# Fitting a minibinder to a hydrophobic, arginine-lined site on an acyltransferase

This site on an acyltransferase from Cryobacterium gelidum posed a mixed chemical problem. A helix displayed bulky hydrophobic side chains, while arginines and exposed backbone groups lay close by. A binder had to cover the greasy surface without stranding the polar groups around it. All structures and binding outcomes described here were computed rather than measured.

Target sequence: MLCPIHSWRIQSLKLFGAEIGPGVTVYHGLKARGARRISIGARTSIGDAATLDGRGGLSIGKDVNFSSEVQVWTAQHDWKSADFAYSDAPVRIGDRCWLGPRVIVLPGTTIGEGTVVAAGAVAKGNLEPFCLYGGVPAKKLGERPRNIDYQLDGSRSKLWWW

Starting 75-residue binder: DDDPDVYVDDEEEAKAMKKRVIAFARTGLDQLRKYSKSKKLIRLAERLLRLVQAAPPKQAARVYKREFKILMDAA

Folding the sequences together gives this model.
């Protein structure tokens, strides 16, 4: 049985212009802005209390897992600007990435396919594929096997989400 | 909340958006009535629909997003 609340959440994101692939799961507490510039690939799971800021362009690949309270920012104010100027830069998160709880992704960040970002890290810049990154700011901590090609199960909402 | 997607300056675009958010709210309310036992969620969805219907066209999307978040947080 499909959850009507989850279906309504997905349809509302699409109403405001988001491109959302099949089998995507979005848990409760989502804060989104700039939805018309957000794309989320098939079977991706967005954990509870996430922030998705699409104002600068946000692309999330297929089979990505966000743990709880992940924040993705594509806009900010320029700290060097005398007038507190707005700035933005796109974020791209590759397929099969896993972002741990409370990870923060900053504007202009690219996270390569299959990369894991450890809990609490602040990701900035170009994170190489198939690696483990962690810390503030996140640094490469190790490499993962290149044969990671799993798909997340997006065929149903789990009843405990209710 | 600073979300560019809820601001519609063109009057004809605002009227079209208001019709769309009303349709979405009505569909969501109908689904909750059919499949949910939660009177609280149904009441929040009814409020969402009423407030969007009452809103001026240029404010309807903002009202929808605000009330929808309240509903989703309660779910």
């Amino acid at each position: 049985m499909l959850c009507p609340i989850h279906s309504w959440r997905i349809q509302s994101l699409k109403l405001f212009g988001a491109e959302i692939g099949p089998g995507v799961t979005v848990y409760h507490g989502l804060k989104a802005r700039g939805a018309r510039r957000i794309s989320i690939g098939a079977r991706t799971s967005i954990g509870d209390a996430a922030t998705l800021d699409g104002r600068g362009g946000l692309s999330i690949g297929k089979d990505v897992n966000f743990s709880s309270e992940v924040q993705v920012w594509t806009a900010q104010h320029d700290w060097k600007s005398a007038d507190f100027a707005y700035s933005d830069a796109p974020v791209r998160i590759g397929d099969r990435c896993w972002l741990g709880p409370r990870v923060i992704v900053l504007p202009g960040t690219t996270i390569g396919e299959g990369t894991v970002v450890a809990a609490g890290a602040v990701a900035k810049g170009n994170l190489e594929p198939f690696c483990l990154y962690g810390g503030v700011p996140a640094k490469k901590l190790g490499e993962r096997p290149r044969n990671i090609d799993y798909q997340l199960d997006g065929s149903r909402s789990k009843l405990w989400w209710w | 909340d600073d979300d560019p997607d809820v601001y519609v300056d063109d009057e004809e675009e605002a009227k079209a958006m208001k019709k769309r958010v009303i349709a979405f709210a009505r569909t969501g309310l109908d689904q909750l009535r059919k499949y949910s036992k939660s009177k609280k969620l149904i009441r929040l969805a009814e409020r969402l629909l009423r407030l969007v219907q009452a809103a001026p066209p240029k404010q309807a999307a903002r009202v929808y997003k605000r009330e929808f978040k309240i509903l989703m947080d309660a779910a």

In the starting model, the binder's three helices lay against target I5, W8, L15 and F16, and its acidic N-terminal loop reached target R33 to R36 and R55. Each new design was made from, and compared with, the best design so far. Residues belong to the binder unless marked as the target's.

## The helical face and the N-terminal loop

The first design, with R20Y, L41K and A45L, looked like a large downgrade in silico. Originally, R20 in helix 1 lay against target L15, while in helix 2, L41 grazed target I5 and A45 met target W8. The variant could not be placed reliably on the target. Leucine may have crowded the tryptophan, but any of the mutations could have been responsible.

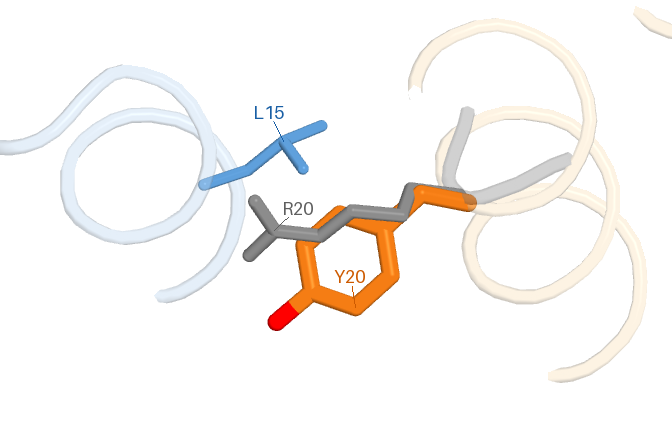
R20Y near target L15, overlaid on the earlier pose, with the old side chain gray, the new one orange and target residues blue. The close-ups each come from a single predicted structure, whose polar contacts are dashed; the text counts only contacts that most of the models share.

With L29H and Q31R in helix 1, the binder was predicted to bind about as strongly as the starting design. Position 29 only brushed target W8 before and after, and R31 added a glancing contact with target S7 to that with target P4. Such peripheral contacts probably mattered little, and the pair was not kept.

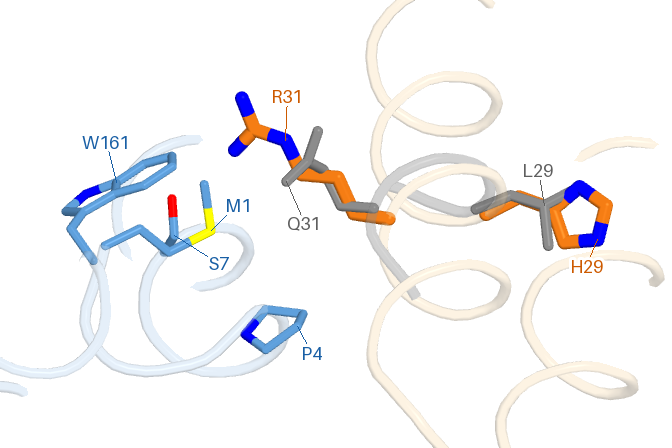
Q31R and L29H with target M1, P4, S7 and W161.

Modelled engagement of the target by the D3Y, K65F and F68M variant waned sharply. In the loop, D3 had hydrogen-bonded to the backbone of target G34. In helix 3, K65 had bonded to the backbone of target A32, and F68 had covered target W8, R9 and S12. No dependable pose emerged, perhaps because polar anchors and an aromatic ring were removed together.

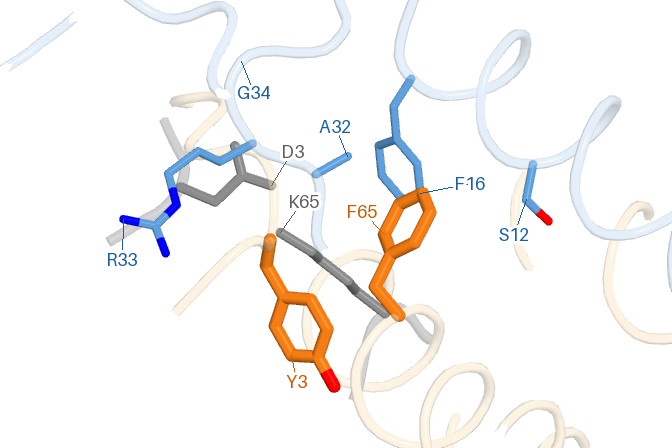
D3Y and K65F overlaid on the earlier pose, with target S12, F16 and A32 to G34.

The binder with D5T, K65F and A75W was a far weaker predicted hit, again with no trustworthy placement. D5 had hydrogen-bonded to the backbone of target G34, A35 and R36 and formed a salt bridge with that arginine, which neutral threonine cannot do. The design also gave up the lysine at 65 and added bulk where the terminal A75 had touched target I5, so the cause stayed uncertain.

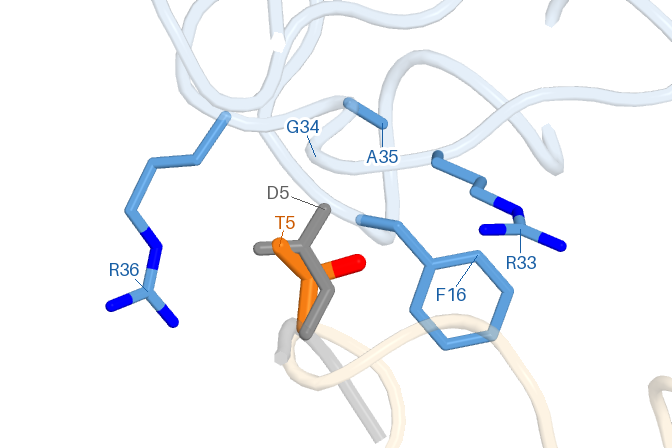
D5T with target F16 and R33 to R36.

The D5P change alone was predicted to hurt binding severely, leaving no convincing pose. Proline has neither a carboxylate nor a backbone NH, and it restricts the shape of a loop. The result suggested that the aspartate's bonds, or the loop conformation it allowed, helped seat the whole binder.

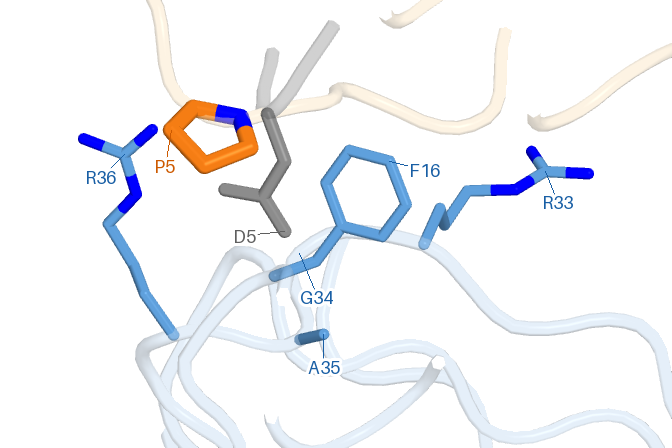
D5P overlaid on the earlier pose, with target F16 and R33 to R36.

Checked in silico, D1E, Y35F and A75Q looked like a major downgrade. Position 1 lost its faint contact with target R33, but F35 at the end of helix 1 still rested on target P4, and Q75 still met target I5. These small differences did not explain so large a drop.

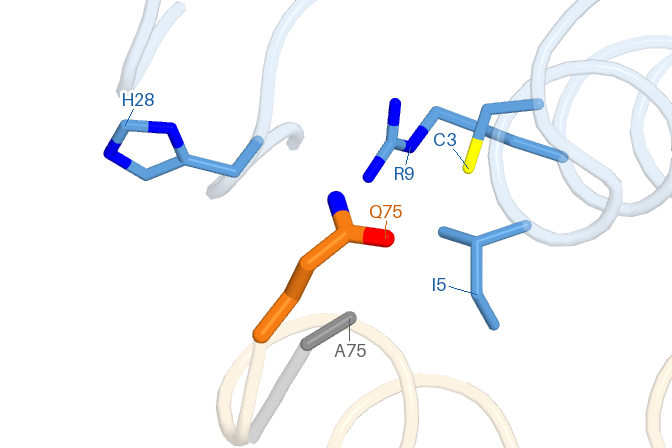
A75Q with target C3, I5, R9 and H28.

## Helix 1 and the end of helix 3

The design with V21M and Q31E was expected to bind more weakly than the starting design. Where V21 had only grazed target L15, the longer methionine packed against target L15 and F16, and E31 stayed in light contact with target P4. Meanwhile D5 lost its hydrogen bond to the backbone of target R36. Added hydrophobic contact was not enough to make this pair favorable.

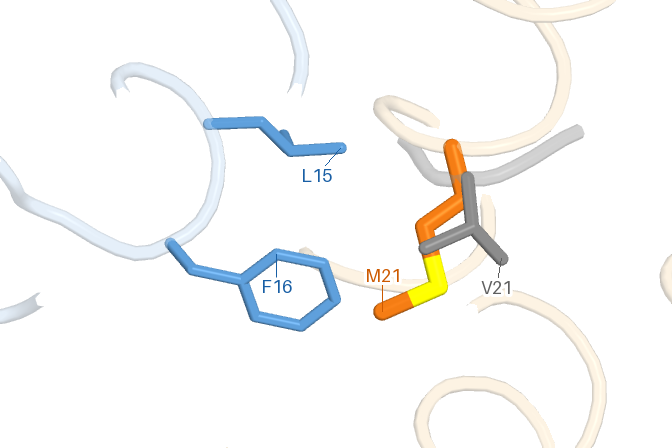
V21M with target L15 and F16.

Predicted engagement by the D2Y, Q31F and M72Q variant declined. D2's salt bridge with target R55 gave way to a backbone hydrogen bond, and F31 settled onto target P4. In helix 3, Q72 hydrogen-bonded to target R9 but lost methionine's packing against target I5 and R9. The new contacts may not have repaid the lost charge pair and packing.

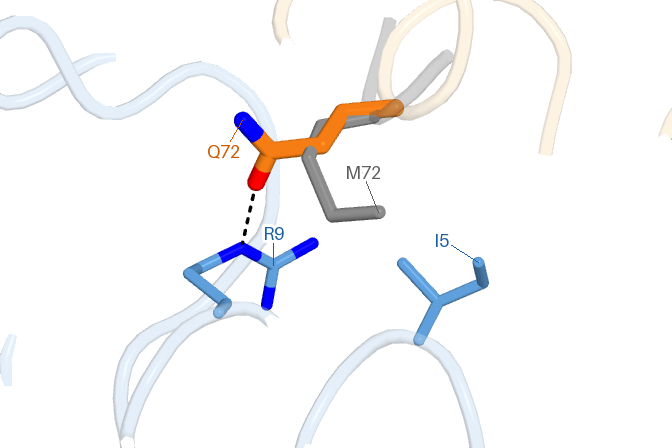
M72Q with target I5 and R9.

The binder with Q31R and M72D was a stronger predicted hit and became the best design so far. R31 again skimmed target P4 and S7. D72 replaced methionine's packing with a salt bridge to target R9 and a hydrogen bond to the backbone of target G29. A carboxylate complements arginine's charge as methionine and glutamine cannot. Since Q31R had appeared in a neutral design, M72D was the likelier contributor, though it was never tested alone.

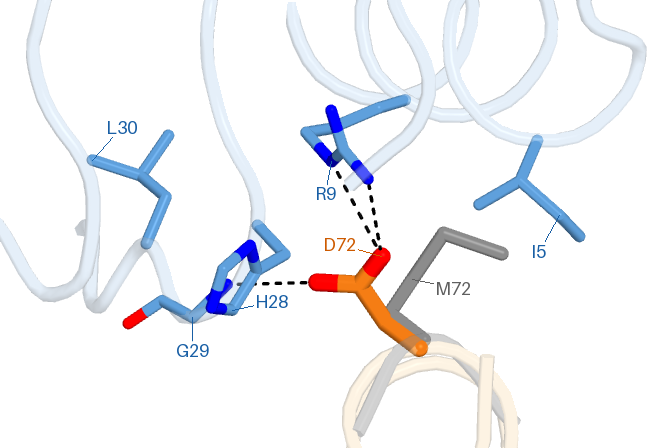
M72D with target I5, R9 and H28 to L30.

## The surface around the target's tryptophan

The combined A61M, F68L and D73H change in helix 3 hurt predicted binding greatly. M61 kept alanine's contact with target F16, while H73 lost a marginal one with target G29. L68 reached target W8 but no longer target R9, and Y64 slipped off target L15. A branched leucine may have been a poor substitute for a flat ring spanning tryptophan and arginine.

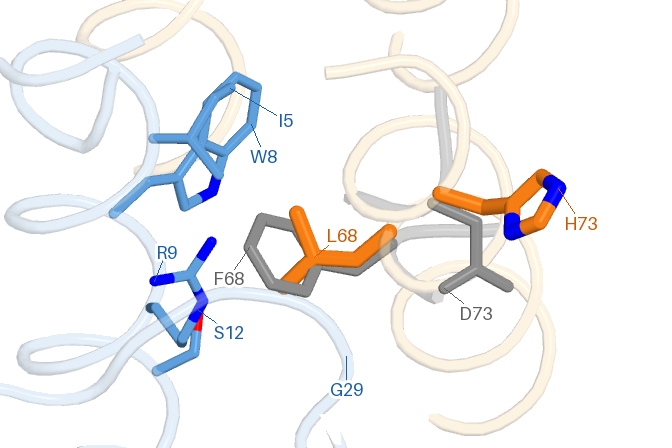
F68L and D73H with target I5, W8, R9, S12 and G29.

In silico, D5L, F24T and F68E looked like a downgrade. L5 stayed on target F16 but lost the hydrogen bonds to the backbone of target G34 and A35, which its side chain could not supply. T24 in helix 1 preserved contact with target Q11 and L15, whereas E68 only skirted target W8, R9 and S12. The losses at 5 and 68 were both plausible causes.

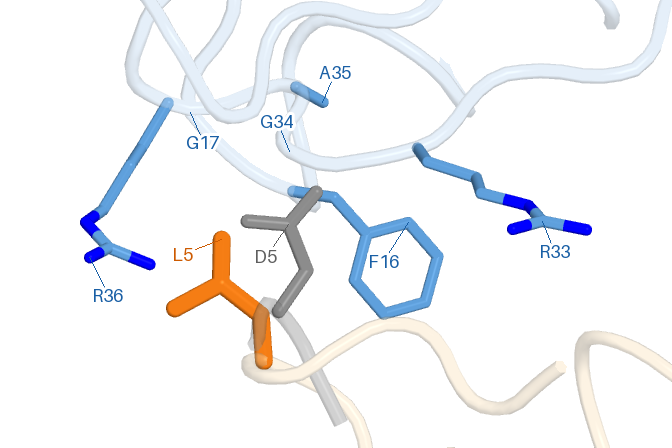
D5L with target F16, G17 and R33 to R36.

With L32F, F68Q and K69E, the binder was predicted to bind far more weakly than the best design so far. F32 in helix 1 added target P4 to leucine's contacts with target I5 and W8, and position 69 still met target K31. Q68, however, scarcely reached target W8, and Y64 left target L15. Uncovering the tryptophan may have outweighed the added packing.

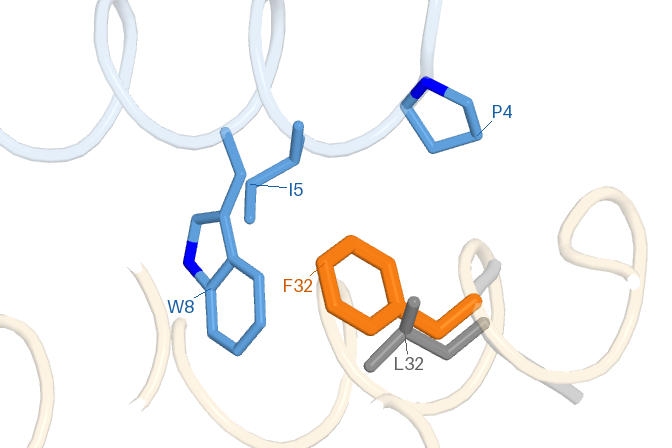
L32F with target P4, I5 and W8.

## The patch facing helix 1, and the nearby loop

Computed engagement by the F24V variant intensified, making it the best design so far. Phenylalanine had touched target Q11 and L15, and valine kept only the latter. Although R20 left target L15, V21 now packed against it, R31 hydrogen-bonded to target S7, and L32 reached target P4. The smaller side chain apparently let helix 1 settle more favorably.

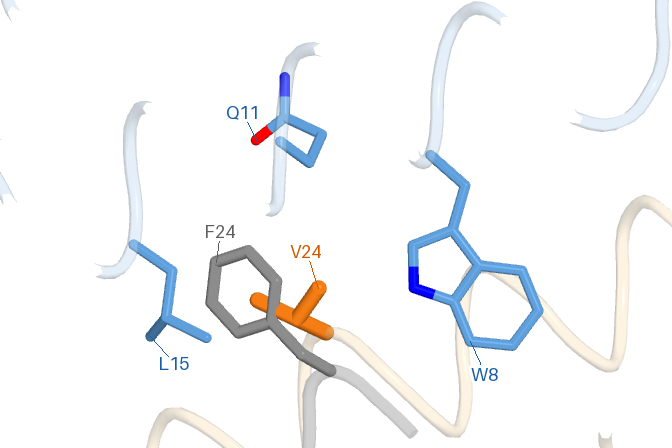
F24V with target W8, Q11 and L15.

The binder with V21A was a much weaker predicted hit, with no reliable pose. Trimming valine to a methyl group took bulk away from target L15. In this background, helix 1 may have had too little hydrophobic surface left to hold that patch.

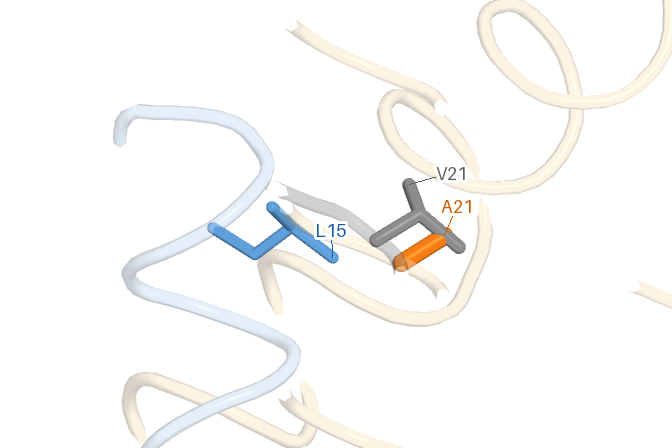
V21A overlaid on the earlier pose, with target L15.

Together, D5F and Y35E were predicted to hurt binding. F5 lay against target G34, R36 and R37 but lacked aspartate's hydrogen bonds to the target backbone, and D2 and P4 lost contacts with target R55. Position 35 shifted from target L2 to target P4. Packing seemed a poor replacement for the loop's polar attachment, though E35 may have shared the blame.

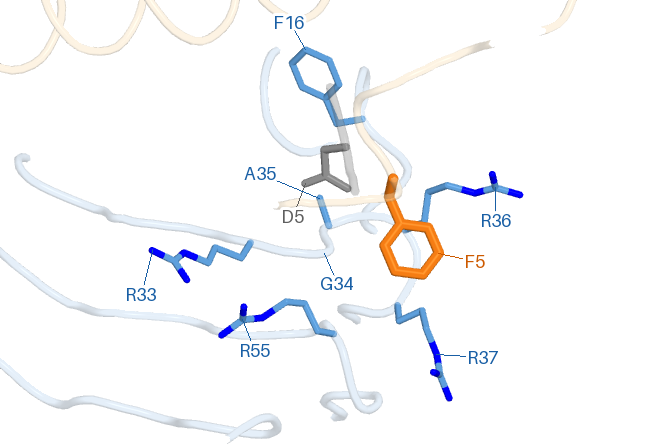
D5F with target F16, R33 to R37 and R55.

Checked in silico, Y7H, M17F and V21A looked like an upgrade, and all were carried forward. Loop position 7 made no lasting target contact before or after. M17 in helix 1 had only brushed target L15, whereas F17 packed against target L15 and F16, and A21 still touched target L15. One helical turn away, the new ring may have supplied the bulk that alanine lacked, which would explain why V21A was tolerated here but not alone.

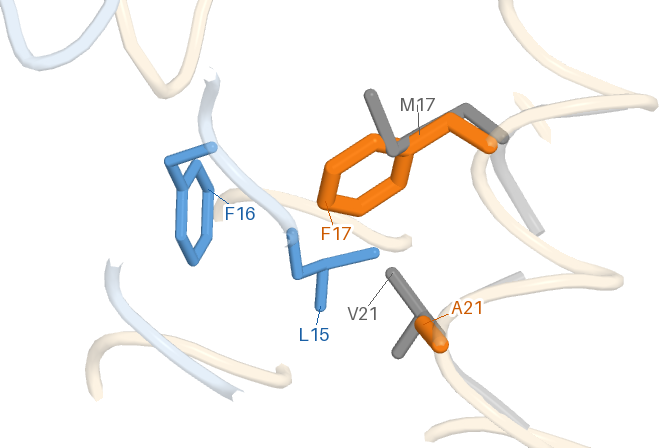
M17F and V21A with target L15 and F16.

## Helix 3 and its neighbors at the interface

With F68H, the binder was expected to bind about as strongly as the best design so far, and the mutation was not kept. Histidine retained packing on target W8 and exchanged contact with target R9 for packing and a hydrogen bond at target S12. D72 lost its bond to the backbone of target G29. A flat ring of similar size seemed to serve, with the polar gains and losses roughly balanced.

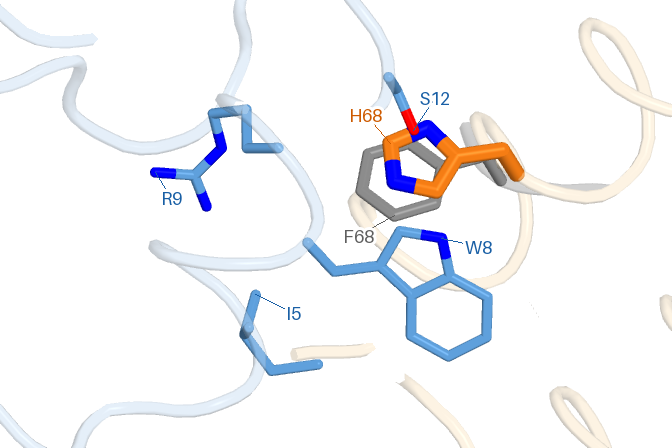
F68H with target I5, W8, R9 and S12.

Modelled engagement by the F17L, L41Y and F68W variant fell steeply, and its position on the target was left unresolved. It removed the ring covering target L15 and F16, enlarged a residue grazing target P4, and put a bulkier ring beside target W8 and R9. Lost packing or crowding could each have been the reason.

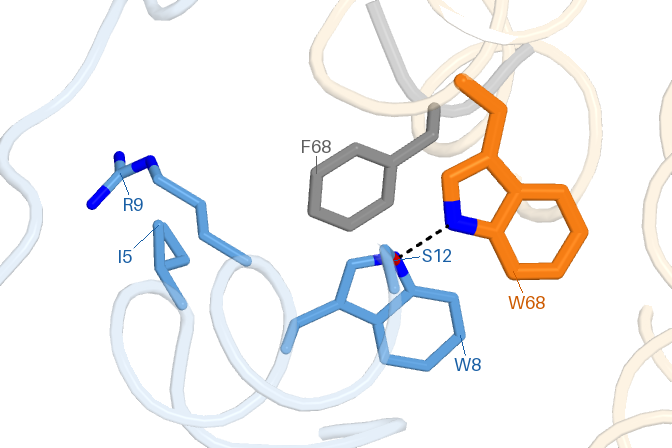
F68W with target I5, W8, R9 and S12.

The binder with D3Q and F68I was a far weaker predicted hit. Q3 lost aspartate's contact with target R33, and D5 lost its hydrogen bond to the backbone of target G34. I68, like leucine earlier, touched target W8 but not target R9. Both the loop and helix 3 appeared to loosen.

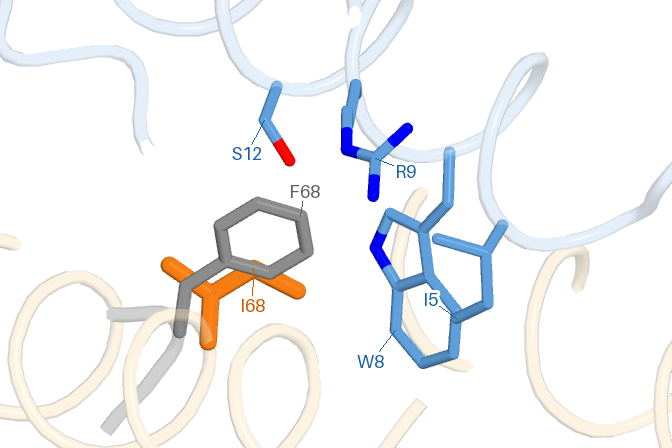
F68I with target I5, W8, R9 and S12.

## What this target wants from a binder

The best design overall carried Y7H, M17F, V21A, F24V, Q31R and M72D. It had a confidently modelled interface and was predicted to bind far better than the starting design.

Final sequence: DDDPDVHVDDEEEAKAFKKRAIAVARTGLDRLRKYSKSKKLIRLAERLLRLVQAAPPKQAARVYKREFKILDDAA

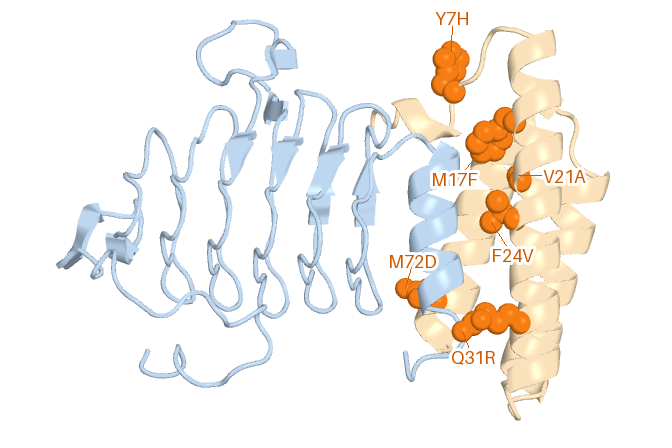
The final complex, with the target pale blue, the binder pale orange and side chains that differ from the start as orange spheres.

The predictions favored a hydrophobic center around target W8, formed by L32, A45, L48, F68 and L71, with Y64 hydrogen-bonding to target W8 and S12. Position 68 did best with a modest aromatic ring, phenylalanine or histidine. Other residues there appeared only in poorer designs, though always alongside other mutations. Near target L15 and F16, the favored arrangement was a ring at 17 with small side chains at 21 and 24.

At the edges, the predictions favored acidic residues facing the target's arginines: D72 at target R9, D1 at target R33 and E13 at target R36. D5 and K65 held the target's exposed backbone, and R31 bonded to target S7. The modelled results argued against replacing D5, removing the ring at 68, or shrinking position 21 without hydrophobic support nearby.